# Editing a minibinder against a Rhodococcus ANTAR domain-containing protein

The target sequence, from a Rhodococcus ANTAR domain-containing protein: MSDSQRTQIDIGVGILVGLCGYSPDEAFAELTAFAHRHKVGLISTTKALTLLAQTAPTTAGIENSATEAARLRWHSILQRADPQIIEHAA

The starting 93-residue minibinder: SLMEEWLQDPLKIGKEMLKLAKKDSKATKKITKKQVKDLKKAVKLLEKLLKDPKAPPLKALDPVLEIASVASKMKTKDKELKAAMQAFFDIVN

Predicted structure:
């Protein structure tokens, strides 16, 4: 259980390191700040970010407060990194 | 910072959980002494890391997840302890 949770959080950290040029601690700070501001769990936050990174042009699937907030915060950054970019203003 | 505020919640709830777990363990014996010891160790490490300005913030994730792991295995009927455990799970999940 905790191994799977740690893996999910590390994936979110890695996404921000790779796309935003953050250090791991800066990425952790961004994820936890997001979670705190939006009153969502840390795992939910990283899952929402991972979904955006995997399928950036789509809004399909389950919408929840973490997914919507993550799209508003990171969508434009993720669109610039995707070679099949369809830019979506948040 | 919002990250520092985020980290204060698991510390506060973790301390309350430890207090309640010690009491419940003595009363019911369903929470083992090892579980209380593991919880205490994780809470103390979290507190130490949050007080250390040189500690990388990401290091605090280890004791936070360890508290969640211990809490997920604790068995209790105490409503206050259950509420503290659920509040902690809500932060992580």
């Amino acid at each position: 259980m905790s191994d799977s949770q740690r893996t999910q959080i590390d994936i979110g950290v890695g996404i921000l390191v790779g796309l935003c040029g953050y250090s791991p601690d800066e990425a952790f700070a961004e994820l936890t700040a997001f979670a705190h501001r939006h009153k969502v769990g840390l795992i939910s936050t990283t899952k929402a970010l991972t979904l955006l990174a995997q399928t950036a042009p789509t809004t399909a699937g389950i919408e929840n407060s973490a997914t919507e907030a993550a799209r508003l915060r990171w969508h434009s950054i993720l669109q610039r990194a995707d070679p099949q970019i369809i830019e979506h203003a948040a | 910072s919002l990250m520092e505020e985020w980290l204060q919640d698991p510390l506060k709830i973790g301390k309350e959980m430890l207090k309640l777990a010690k009491k419940d363990s003595k009363a019911t014996k369903k929470i083992t002494k090892k579980q209380v010891k593991d919880l205490k160790k994780a809470v103390k490490l979290l507190e130490k890391l949050l007080k250390d300005p040189k500690a990388p913030p990401l290091k605090a994730l280890d004791p936070v997840l360890e508290i969640a792991s211990v809490a997920s295995k604790m068995k209790t009927k105490d409503k206050e302890l259950k509420a503290a455990m659920q509040a902690f799970f809500d932060i992580v999940n």

The site was mostly helical. Binder helix 1 laid L2, M3, E5 and W6 along the target's F28 to R37 stretch. In binder helix 3, P57, L58 and L61 surrounded target F28, while D62 formed a salt bridge with target R6. The binder's last three residues made backbone hydrogen bonds to target L42, I43 and S44.

All structures here were predicted, and the binding outcomes were computed from them rather than measured.

## Around target F28 and D25

The first variant carried L61V, which diminished predicted binding. Valine still touched target R6, I9 and F28 from helix 3, and binder L65 gained target Q5, but binder L2's contact and E5's hydrogen bond with target H36 disappeared. The shorter side chain may have shifted how the binder sat.

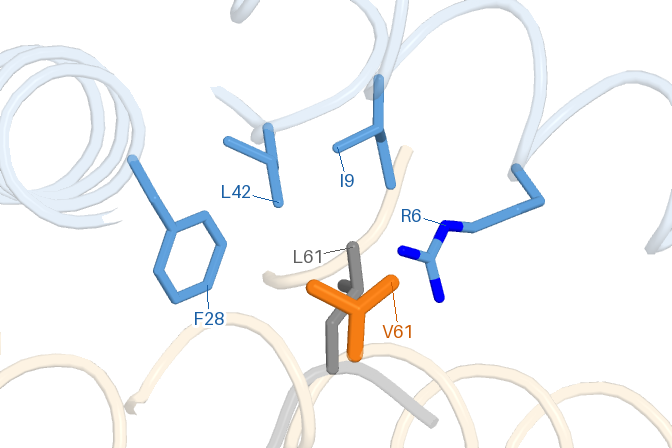
L61V, with the old side chain gray, the new one orange, and target R6, I9, F28 and L42 blue. Throughout, dashed lines are the polar contacts of just the one model drawn; a bond that most other predictions lack is treated as absent in the text.

The predicted effect of E5L with P57H was detrimental. Leucine stayed against target H36 but could not replace glutamate's hydrogen bond. Histidine kept target F28 and traded proline's packing on target D25 for a backbone hydrogen bond. Either edit could have been responsible.

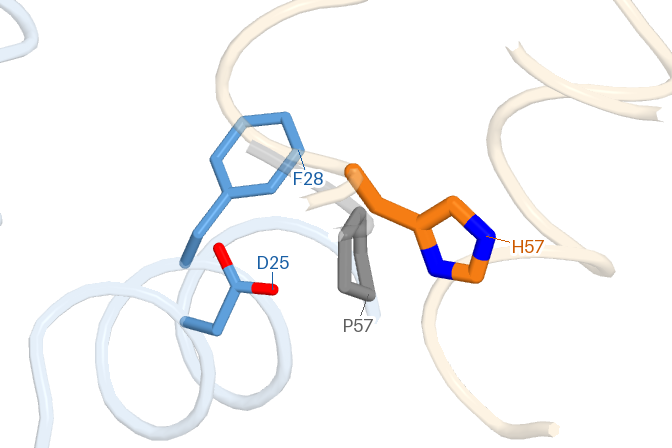
P57H beside target D25 and F28.

Relative to the starting design, P56M with P57K seemed to disfavor the modelled complex. Methionine, in the loop before helix 3, reached target P24 and D25. Lysine made a backbone hydrogen bond to target D25 but lost the packing on D25 and F28. Removing two prolines may also have loosened this turn.

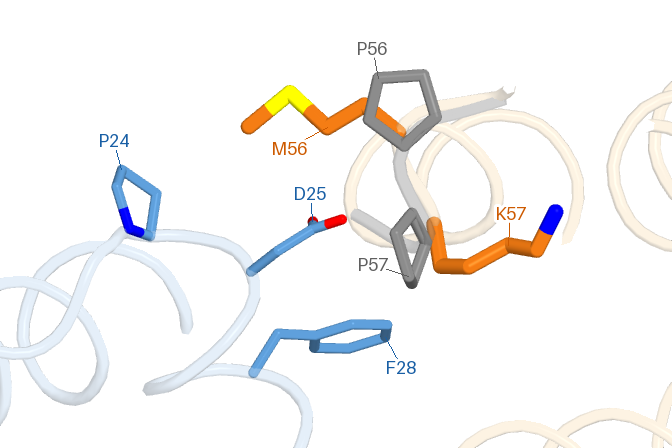
P56M and P57K with target P24, D25 and F28.

## The binder's C-terminus

Carrying I91M, the binder formed a far weaker predicted interaction than the start. This helix 4 position kept its backbone bond to target L42, but binder M3, E5 and L58 each lost an interaction elsewhere. That suggested an indirect effect through the binder's own packing.

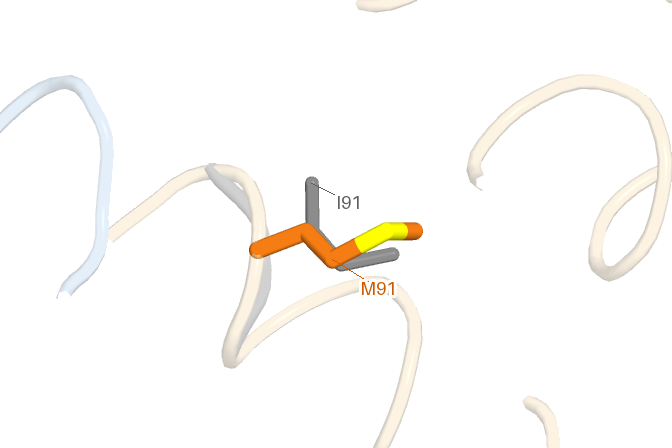
I91M, with no target residue near enough to show.

Next came P56L with V92L, which diminished computed binding. Binder L56 rested on target D25, which proline had only grazed, and L92 retained the backbone bonds to target L42 and I43. Binder L65, however, lost its hydrophobic contact with target I9, a possible source of the cost.

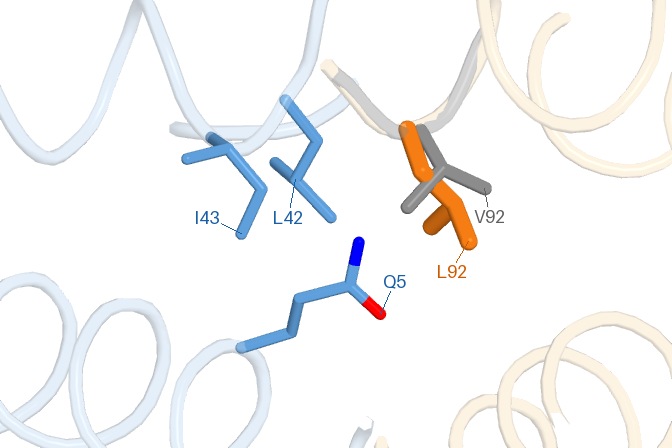
V92L near target Q5, L42 and I43.

## Helix 3 and the flanking contacts

The predicted effect of L18H with L58Y was favorable, making this the best design so far. Binder position 18, in helix 1, had no lasting target contact either way. Tyrosine kept leucine's interactions with target P24, D25 and F28, reached V13, and hydrogen-bonded to D10. A longer, polar-tipped ring plausibly suited this hydrophobic patch with its acidic edge, though neither edit was tested alone.

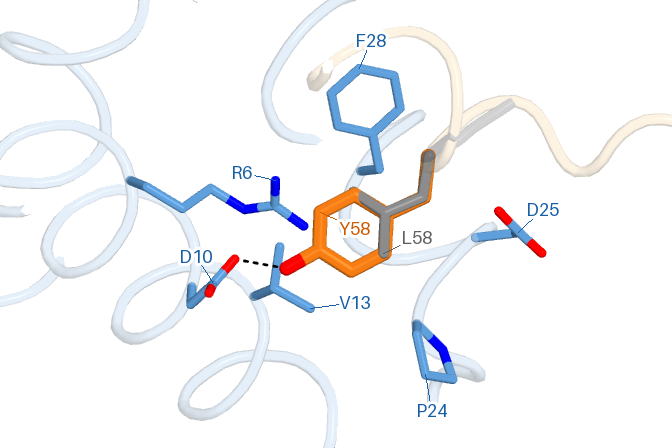
L58Y among target R6, D10, V13, P24, D25 and F28.

Against that new design, L65I with N93Y seemed to disfavor the predicted complex. The terminal tyrosine preserved asparagine's hydrogen bonds and added packing on target Q5 and I43. Isoleucine, though, only brushed target S2 and I9, where leucine had sat against R6 and I9. That loss may have outweighed the gain.

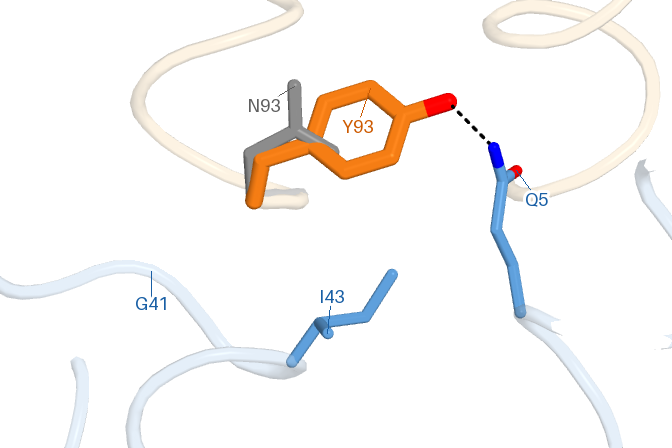
N93Y with target Q5, G41 and I43.

With K73Q, the binder's predicted interaction matched that of the best design so far. Neither lysine nor glutamine engaged the target consistently from this part of helix 3, and the edit was left out.

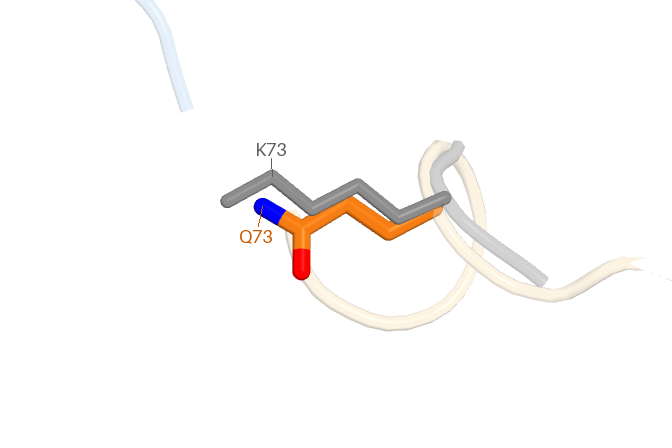
K73Q, with no target residue in drawing range.

M3I with Y58D greatly diminished predicted binding. Isoleucine kept methionine's contacts with target F28 and A29. Aspartate gained a salt bridge to target R6 but gave up D10, V13 and P24, and put a negative charge near D25. Binder L2 and E5 also lost target H36. Charge repulsion and reduced packing probably both contributed.

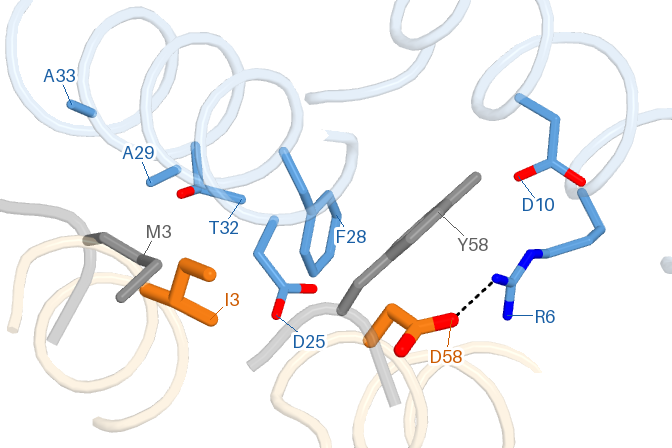
Y58D and M3I with target residues including R6, D10, D25, F28 and A29.

The computed effect of Y58K with D62N was detrimental. Lysine paired with target D10 and still lay against V13 and F28, but lost P24. Asparagine reduced the salt bridge with target R6 to a hydrogen bond, and binder L61 also left that arginine. The new charge pair apparently did not make up for these losses.

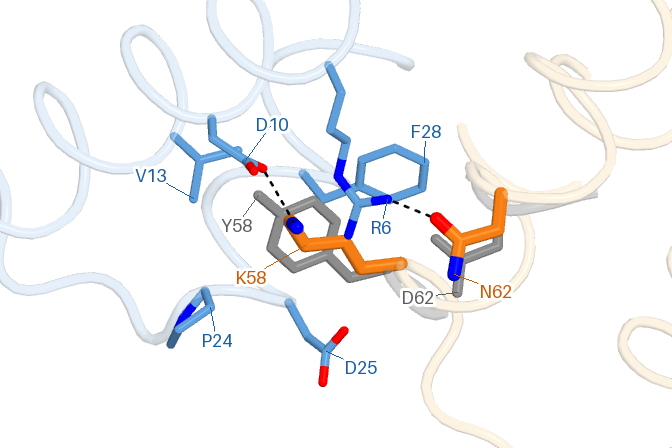
Y58K and D62N with target R6, D10, V13, P24, D25 and F28.

Relative to the best design so far, V64I seemed to favor the modelled complex, and it was carried forward. Neither residue held a target contact, so the interface did not explain the gain. The extra methylene might have improved packing behind helix 3.

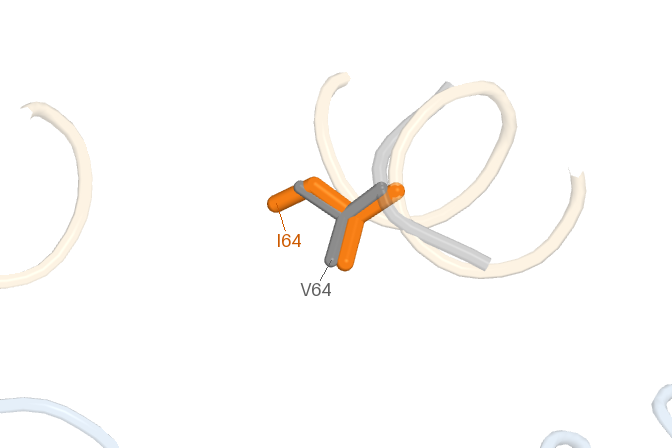
V64I, with no target residue close enough to appear.

Carrying W6L and Y58F, the binder formed a far weaker predicted interaction. Leucine kept target T32 and H36 and gained A33, but no longer reached L42 as the broad indole had. Binder L2 lost target A33, H36 and R37. Phenylalanine, lacking the hydroxyl, dropped the bond to target D10 and also lost P24.

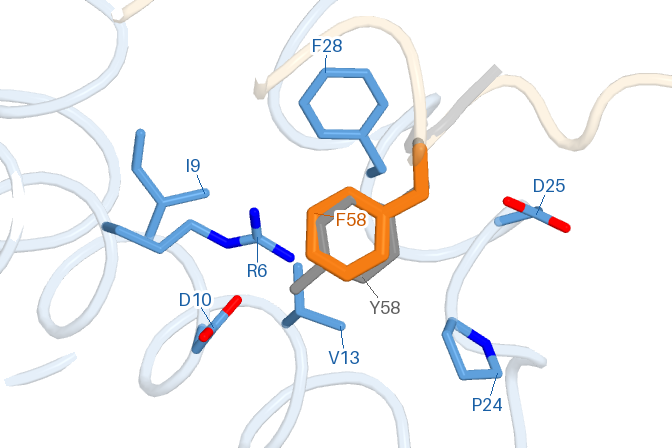
Y58F with target residues including D10, V13, P24 and F28.

Y58F was then paired with L61T, leaving predicted binding about the same, and the pair was not kept. Phenylalanine again missed target D10 but now covered I9, V13, P24, D25 and F28. Threonine kept target F28, lost I9 and hydrogen-bonded to R6. This pointed toward W6L as the previous variant's main problem, unless threonine was compensating here.

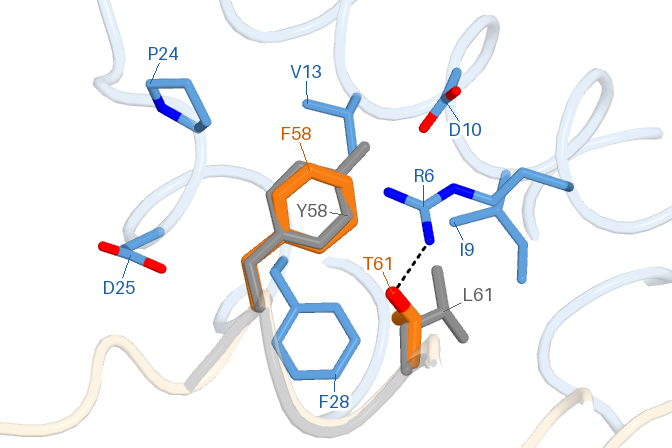
Y58F and L61T with target residues including R6, I9, V13 and F28.

The predicted effect of Y58L with V92I was neutral, and neither was adopted. Isoleucine preserved the backbone bonds to target L42 and I43, while leucine gave up target D10 and V13. Either V92I offset that loss, or tyrosine mattered less than its extra contacts suggested.

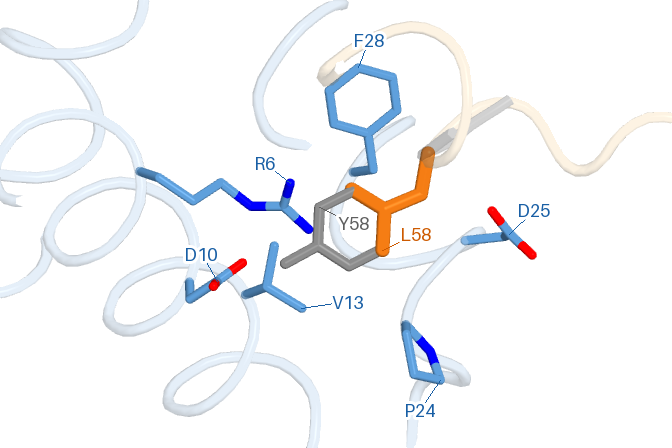
Y58L facing target R6, D10, V13, P24, D25 and F28.

Y58P with L61Q seemed to strongly disfavor the modelled complex. Proline touched only target D25 and F28 and, having no amide hydrogen, could not donate a backbone bond to D25. Glutamine kept target I9 and hydrogen-bonded to D10, but left R6 and F28. Together they likely stripped too much cover from the hydrophobic patch.

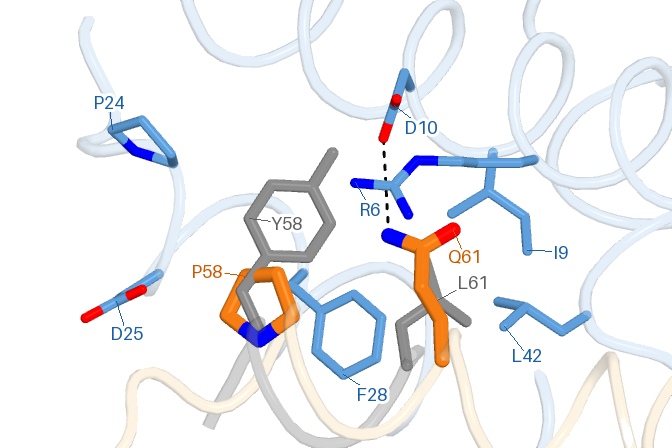
Y58P and L61Q with target residues including R6, I9, D10, D25 and F28.

## Side chains bordering the interface

With P10L and K73Q, the predicted interaction was stronger than that of the best design so far, and both were kept. Neither position touched the target steadily before or after, so contacts offered no explanation. K73Q alone had been neutral in an earlier design, making P10L the likelier contributor, perhaps by changing the shape or stability of helix 1.

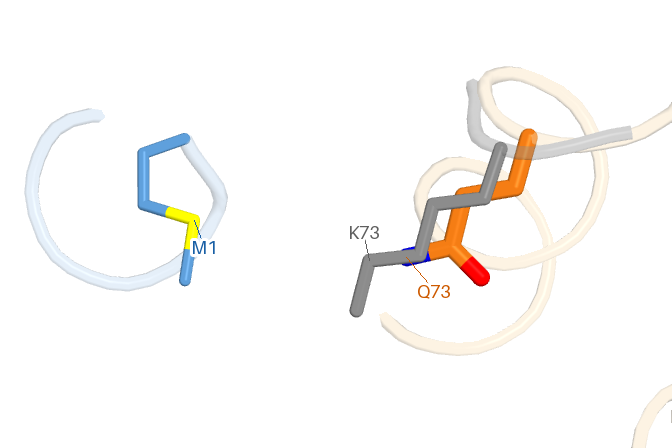
K73Q with target M1.

I91V left predicted binding essentially unaffected and was not adopted. The backbone bond to target L42 persisted. Valine is beta-branched like isoleucine, which may be why it was tolerated where the longer, flexible methionine was not.

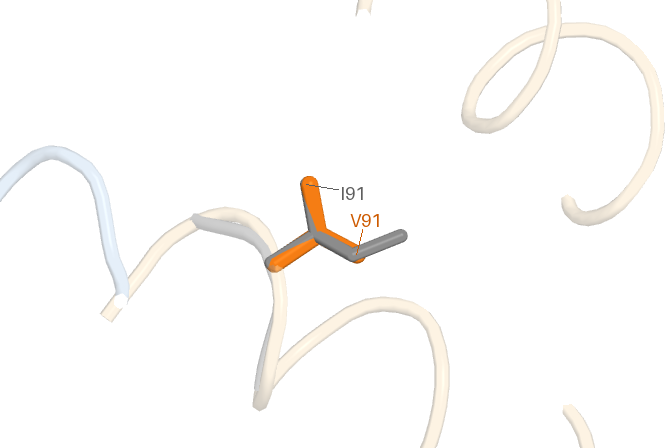
I91V, with no target residue near enough to draw.

## What the target wants from a binder

The best design overall carried P10L, L18H, L58Y, V64I and K73Q. It had a confidently modelled interface and was predicted to bind far better than the start.

Its sequence: SLMEEWLQDLLKIGKEMHKLAKKDSKATKKITKKQVKDLKKAVKLLEKLLKDPKAPPYKALDPILEIASVASQMKTKDKELKAAMQAFFDIVN

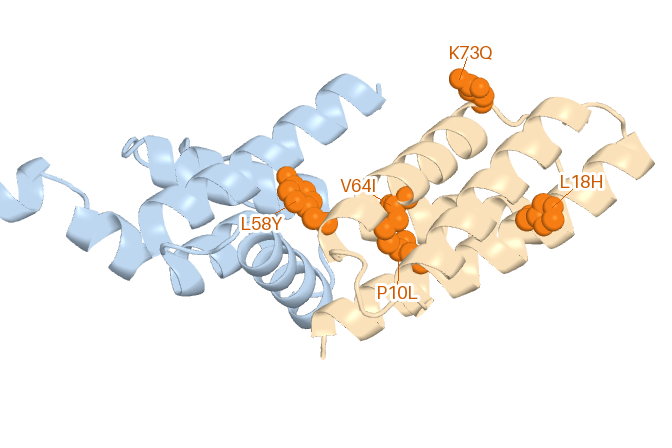
The final complex, with the target pale blue, the binder pale orange and the changed side chains as orange spheres.

The predictions favored hydrophobic cover over target I9 and F28, supplied by binder P57, Y58, L61 and L65, with binder D62 paired to target R6. Position 58 suited a sizeable uncharged side chain: tyrosine, or phenylalanine or leucine with the partner edits tested. Variants with aspartate, lysine or proline there fared worse, though each carried a second edit. At binder position 61, leucine beat valine, while threonine was tolerated alongside Y58F.

On the flanks, the predictions favored a large aromatic at binder position 6 and a hydrogen-bonding glutamate at 5, both against target H36, supported by hydrophobic binder L2 and M3. They also favored beta-branched residues at binder positions 91 and 92, where the C-terminal backbone met target L42 to S44. Methionine at 91 and variants replacing the prolines at 56 or 57 were disfavored. Four of the five retained edits had no steady target contact, so the positions behind the binding face deserve attention too.